Researcher: The target is a nucleotidyltransferase family protein from Bacteroidota: MIPQQAAIQHYFGSQPVQKAYLFGSQARGEATTDSDIDILVELEPMVSLFDFVRMKLQLEDLLHLSVDLVSANGLSPHVKPYIDQDKMLIYEKTAN

The starting minibinder is: MRLLRILAEAPPPERRRILDEIYQELLANGAGEIEEAERRHRAVVRVVERHSRIYRRARRRAQ

Modeller: Every structure and every effect on binding here is a computed prediction, not a measurement.

Researcher: Would the binder mutations V47T+Y55P+R61A tighten or loosen the grip on the target?

Modeller: Loosen it greatly, the prediction says. Binder V47 originally rests on target F52 and K56, Y55 on target L75 and V79, and R61 on target Y82. The variant has no reliable placement. Proline may disrupt the binder's third helix, though its effect isn't isolated.

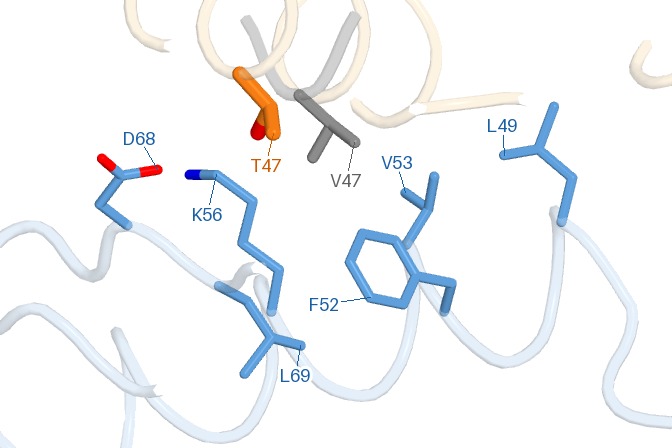
V47T is shown near target F52, V53 and K56, with the old side chain gray, the new one orange and target residues blue. Dashes in these pictures mark polar contacts in a single prediction; only those that persist from model to model count as bonds in the text.

Researcher: How's binding affected by R39F+H51L?

Modeller: Very negatively, as modelled. Binder R39 forms a salt bridge with target D61, while H51 touches target F52 and V70 and hydrogen-bonds to the S71 backbone. Neither hydrophobic replacement can supply those polar links, which may be why no clear binding mode emerges.

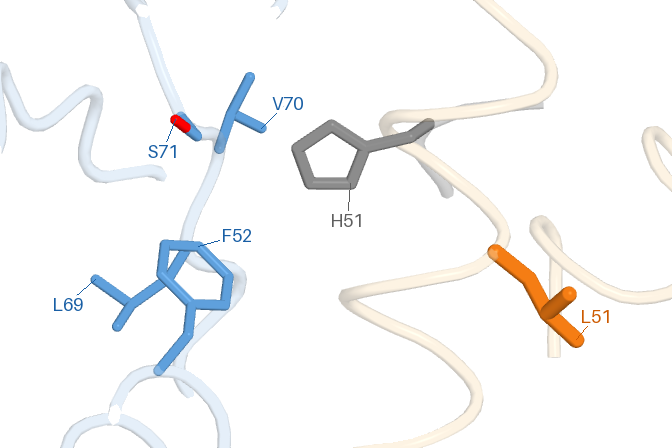
H51L is overlaid on the earlier pose beside target F52, V70 and S71.

Researcher: What's your best estimate: does R46K+R61F strengthen, weaken or preserve binding?

Modeller: Roughly preserves it, by this prediction, so the starting design remains the current lead. Binder R46 sits near the like-charged target K56, which the lysine only grazes. Binder F61 loses arginine's contact with target Y82. These changes may be minor, or may cancel.

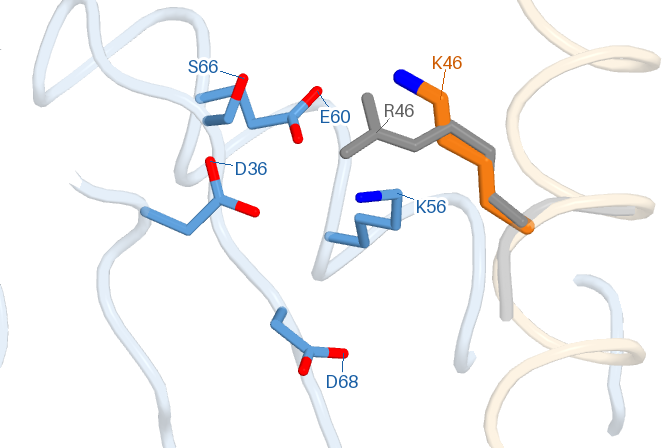
R46K is shown with target K56, E60 and D68.

Researcher: How does L7G+H51E+A58L alter the way the binder recognises the target?

Modeller: Predicted recognition worsens sharply, leaving the placement uncertain. Binder L7 hardly reaches target L49, but glycine could destabilise the first helix. H51E puts a charge beside hydrophobic target F52 and V70, another plausible cost. A58L enlarges a side chain facing target H78, V79 and Y82.

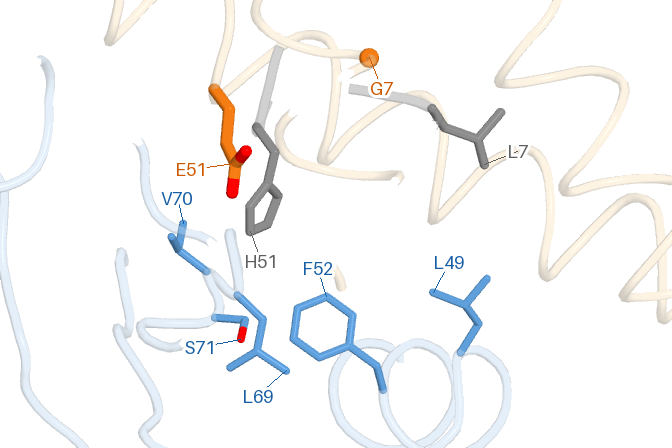
H51E and L7G are shown with target L49, F52 and V70.

Researcher: Is R40F+Y55W likely to make the binder stickier toward the target?

Modeller: Yes, it's predicted to be stickier, and it becomes the current lead. Binder R40 only skims target V53 and L57, whereas F40 lies against both and target F50, an aromatic ring on a hydrophobic patch. Binder W55 loses tyrosine's hydrogen bond to the target G74 backbone and most of its packing. The contacts point toward F40, but neither mutation is tested alone.

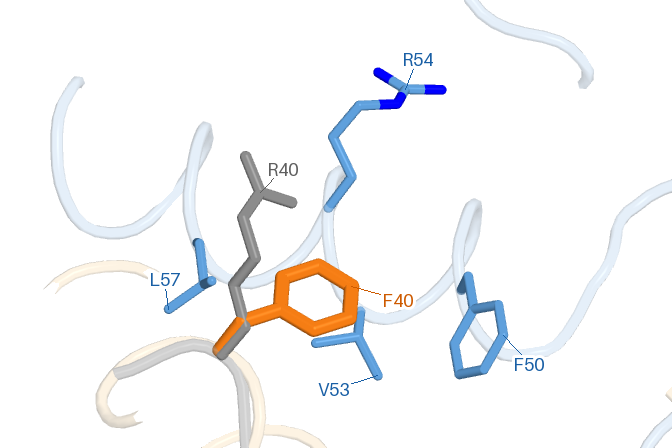
R40F is shown with target F50, V53 and L57.

Researcher: Would R50S+A58Y tighten or loosen that new lead's grip?

Modeller: Tighten it, by prediction, so both carry forward. Binder position 50 trades salt bridges with target D38 and D68 for a serine hydrogen bond to D68. Binder Y58 keeps contact with target V79 and Y82 and also reaches H78. Broader packing may offset the lost charge pairs.

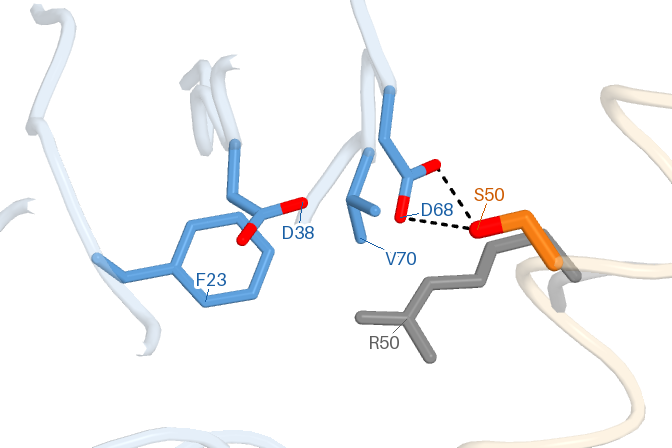
R50S is shown with target D38, D68 and V70.

Researcher: How's binding affected by R5K+V44K?

Modeller: Very negatively, in the prediction, with no dependable pose. In the current lead, binder R5 touches target L75 and S76, and binder V44 meets target V53. R5K preserves the charge, so placing lysine against that hydrophobic valine seems the likelier problem.

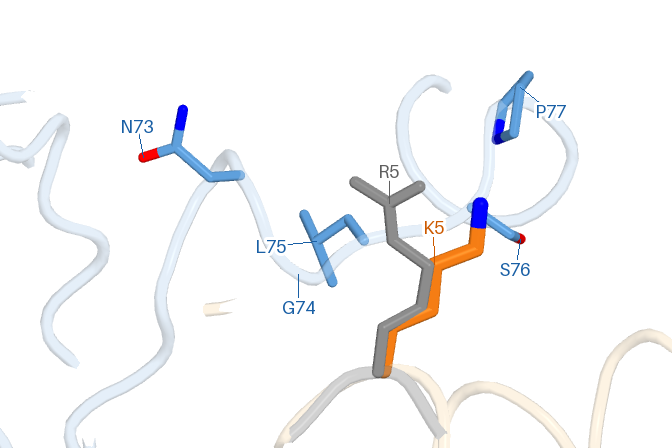
R5K is shown with target G74, L75 and S76.

Researcher: Would you estimate that A43V+H51G strengthens, weakens or preserves binding?

Modeller: Weakens it greatly, by the computed estimate, and the binder's position becomes unclear. Glycine removes the binder H51 ring from among target F52, V70, G74 and L75, along with its bond to S71. A43V adds bulk against target L57. Both replacements also tend to suit helices less well.

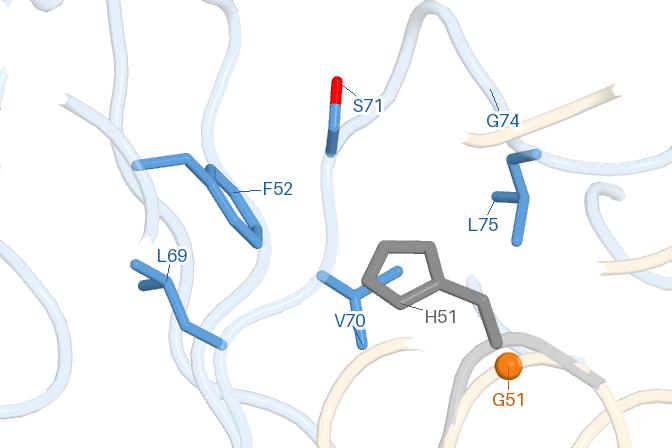
H51G is shown with target F52, V70, S71 and L75.

Researcher: How does M1W+R5H+V44L alter recognition?

Modeller: Modelled recognition is far worse. Binder W1 retains a hydrogen bond to the target V47 backbone and spreads onto S48, L49 and S71. Binder H5 meets target G74 instead of L75 and S76, and binder L44 touches target L49 as well as V53. These contacts don't explain the drop.

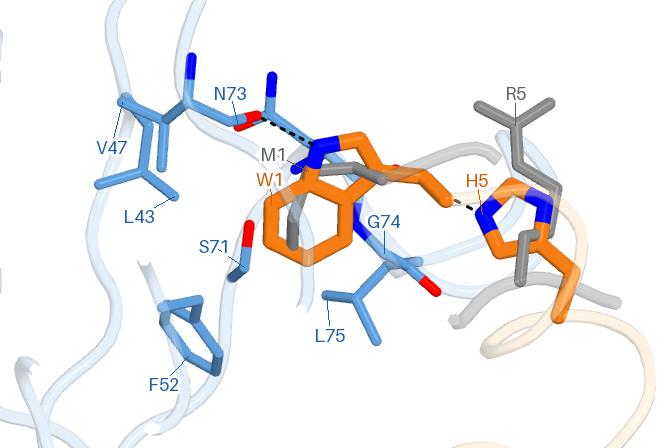
M1W and R5H are shown with target L43, V47, F52 and G74.

Researcher: Is E9P+I22M likely to make the binder stickier?

Modeller: No, it's expected to be less sticky. Binder M22 meets target F50, as isoleucine does, and E9P loses only a glancing contact with target S76. Nearby, binder R5 leaves target L75 and S76 for the N73 backbone, so proline may be disturbing the first helix.

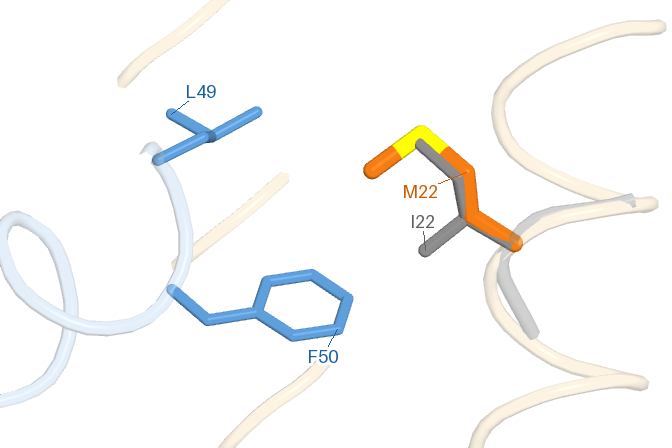
I22M is shown with target L49 and F50.

Researcher: Would L4I+L7W tighten or loosen the grip?

Modeller: Loosen it considerably, as predicted, with no convincing placement. Binder L4 nestles against target L49 and G74, while binder L7 just brushes that leucine. Different branching and a bulky indole may fit poorly here, even though both remain hydrophobic.

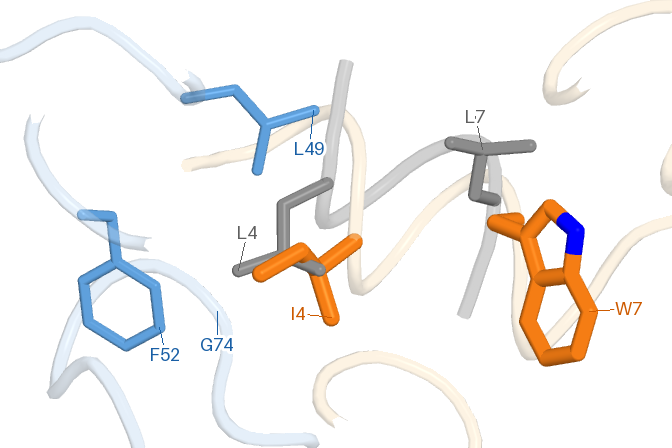
L4I and L7W are shown with target L49, F52 and G74.

Researcher: How's binding affected by V47T+S50L+Y58A?

Modeller: Positively, in the prediction, making this the current lead. Binder L50 replaces serine's hydrogen bond with packing against target D68 and V70. Binder T47 keeps target F52 and V53, and the restored A58 meets target Y82 and I83. The pose shifts, pairing binder R46 with target D68 and letting binder W55 hydrogen-bond to the target S71 backbone. The gain may come from that overall refit. V47T also appears in the first trial, suggesting its companions caused that loss.

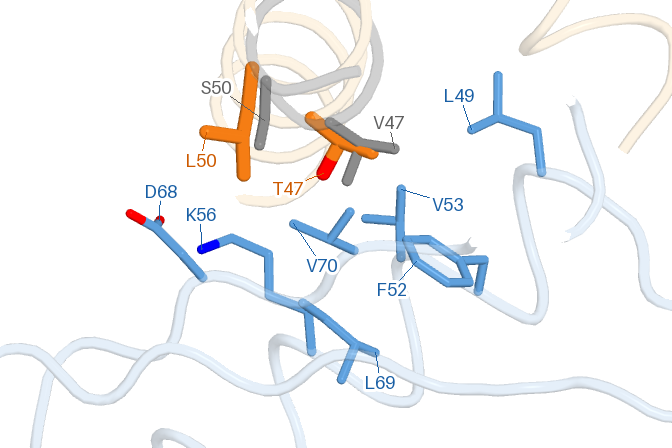
V47T and S50L are shown with target F52, V53, D68 and V70.

Researcher: What's your estimate for F40L+H51V+A62Y: stronger, weaker or preserved binding?

Modeller: Much weaker, by this prediction, and no pose is trustworthy. The binder loses its aromatic ring on target F50, V53 and L57, and the histidine that bonds to target S71. It also gains bulk beside target V79 and Y82. Any of these could contribute.

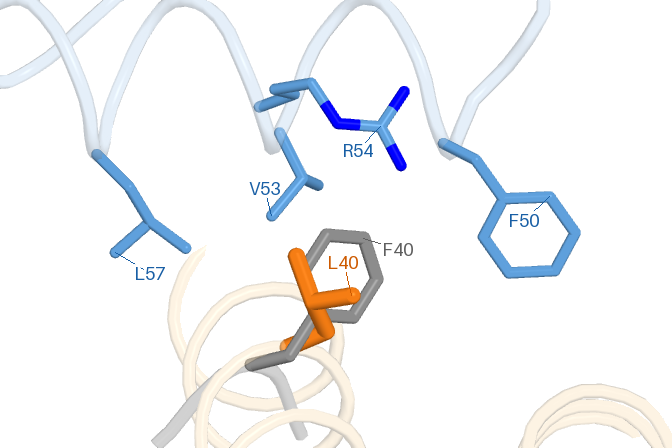
F40L is shown with target F50, V53 and L57.

Researcher: How does V44I+A62L alter recognition?

Modeller: Predicted recognition worsens. Binder I44 adds contact with target F50, but L62 loses alanine's backbone hydrogen bond to target H78. Binder W55 and R59 also lose their bonds to the target backbone at S71 and G74. The larger side chains may nudge the helix out of place.

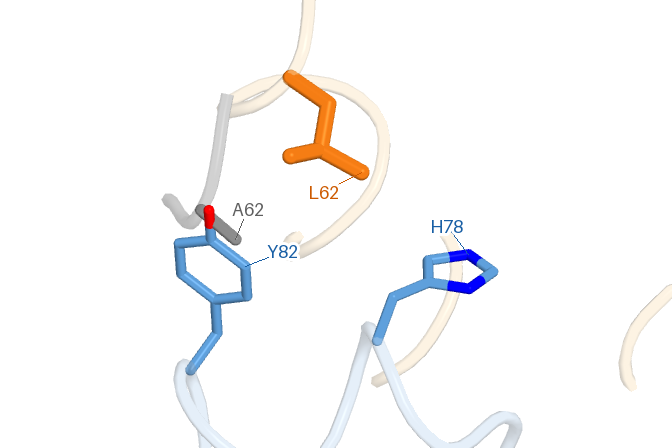
A62L is shown with target H78 and Y82, with the old binder overlaid on the new pose.

Researcher: Is V44W+R46E+A62Y likely to make the binder stickier?

Modeller: No, far less sticky, as modelled. Binder E46 gains a salt bridge with target K56 but faces the like-charged D68, reversing arginine's trade-off. Binder W44 leaves target V53 for L49 and F50, and binder I22 loses its contact there, perhaps through crowding. Binder Y62 lacks the backbone bond to target H78.

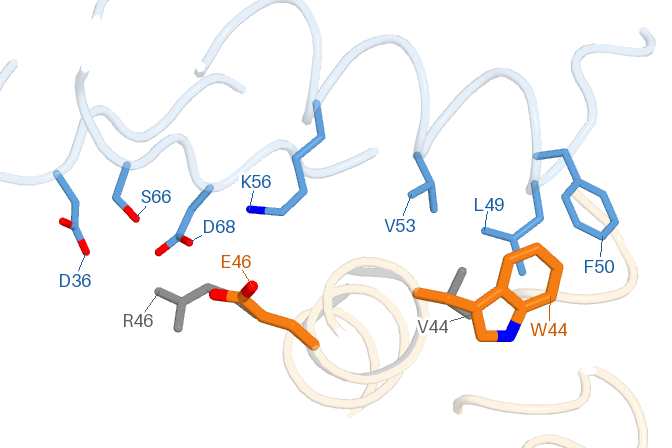
R46E and V44W are shown with target L49, F50, K56 and D68.

Researcher: Would L4W+R39D+R61Y tighten or loosen the grip?

Modeller: Loosen it severely, by prediction, leaving the pose unresolved. R39D turns the partner of target D61 into a like charge. L4W may crowd target L49, and R61Y replaces a residue that now hydrogen-bonds to the target Y82 backbone. Their effects can't be separated.

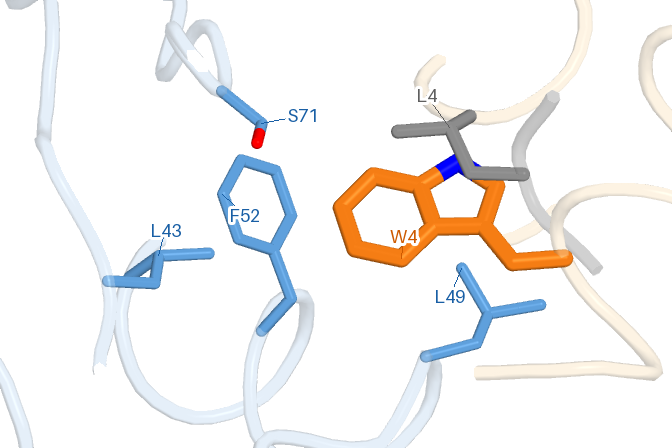
L4W is shown with target L43, L49 and F52.

Researcher: How's binding affected by F40I+W55E?

Modeller: Very negatively, as computed. Binder I40 scarcely reaches target V53 and L57 and no longer covers F50. Binder E55 hydrogen-bonds to target S76 in place of tryptophan's bond to S71. The new polar contacts apparently can't make up for the lost aromatic packing.

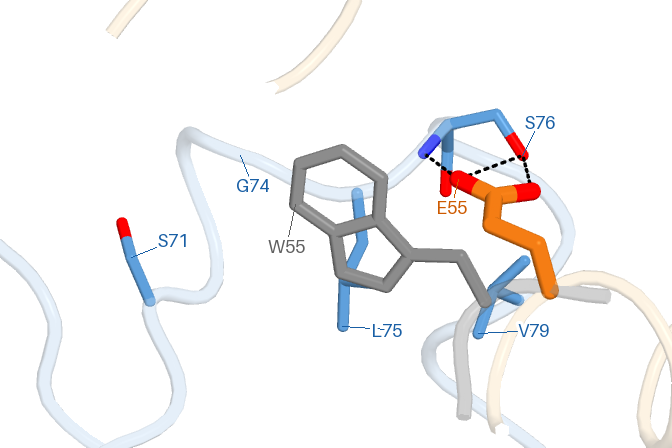
W55E is shown with target S71, L75, S76 and V79.

Researcher: Which design comes out best overall?

Modeller: The one from the V47T+S50L+Y58A trial. It differs from the start by R40F+V47T+R50L+Y55W, with a confidently modelled interface and far better predicted binding. Its sequence is: MRLLRILAEAPPPERRRILDEIYQELLANGAGEIEEAERFHRAVVRTVELHSRIWRRARRRAQ

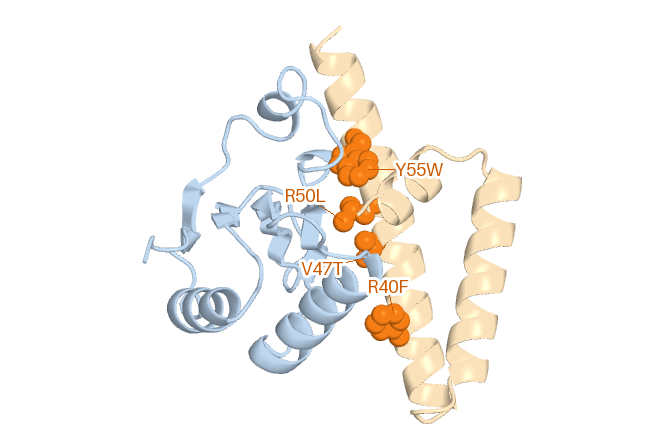
The final complex shows the target in pale blue, the binder in pale orange and side chains changed from the start as orange spheres.

Researcher: What does this target want from a binder?

Modeller: The predictions favor a helix that covers hydrophobic patches and hydrogen-bonds to exposed target backbone. Aromatic binder F40 covers target F50, V53 and L57, while aliphatic binder L50 and I54 meet target V70. Binder H51 and W55 combine ring packing with bonds to target S71, and positive binder R39 pairs with target D61. Outside that helix, hydrophobic binder M1, L3, L4 and I22 cover the surface around target V47, L49 and F50.

They also favor compact side chains at binder positions 44, 47 and 62. Every variant replacing H51, V44, F40, R39 or A62 fares worse, though always alongside other mutations. The predictions argue against proline or glycine in the helices, charges facing hydrophobic patches, and assuming that a bigger side chain with more contacts makes a better fit.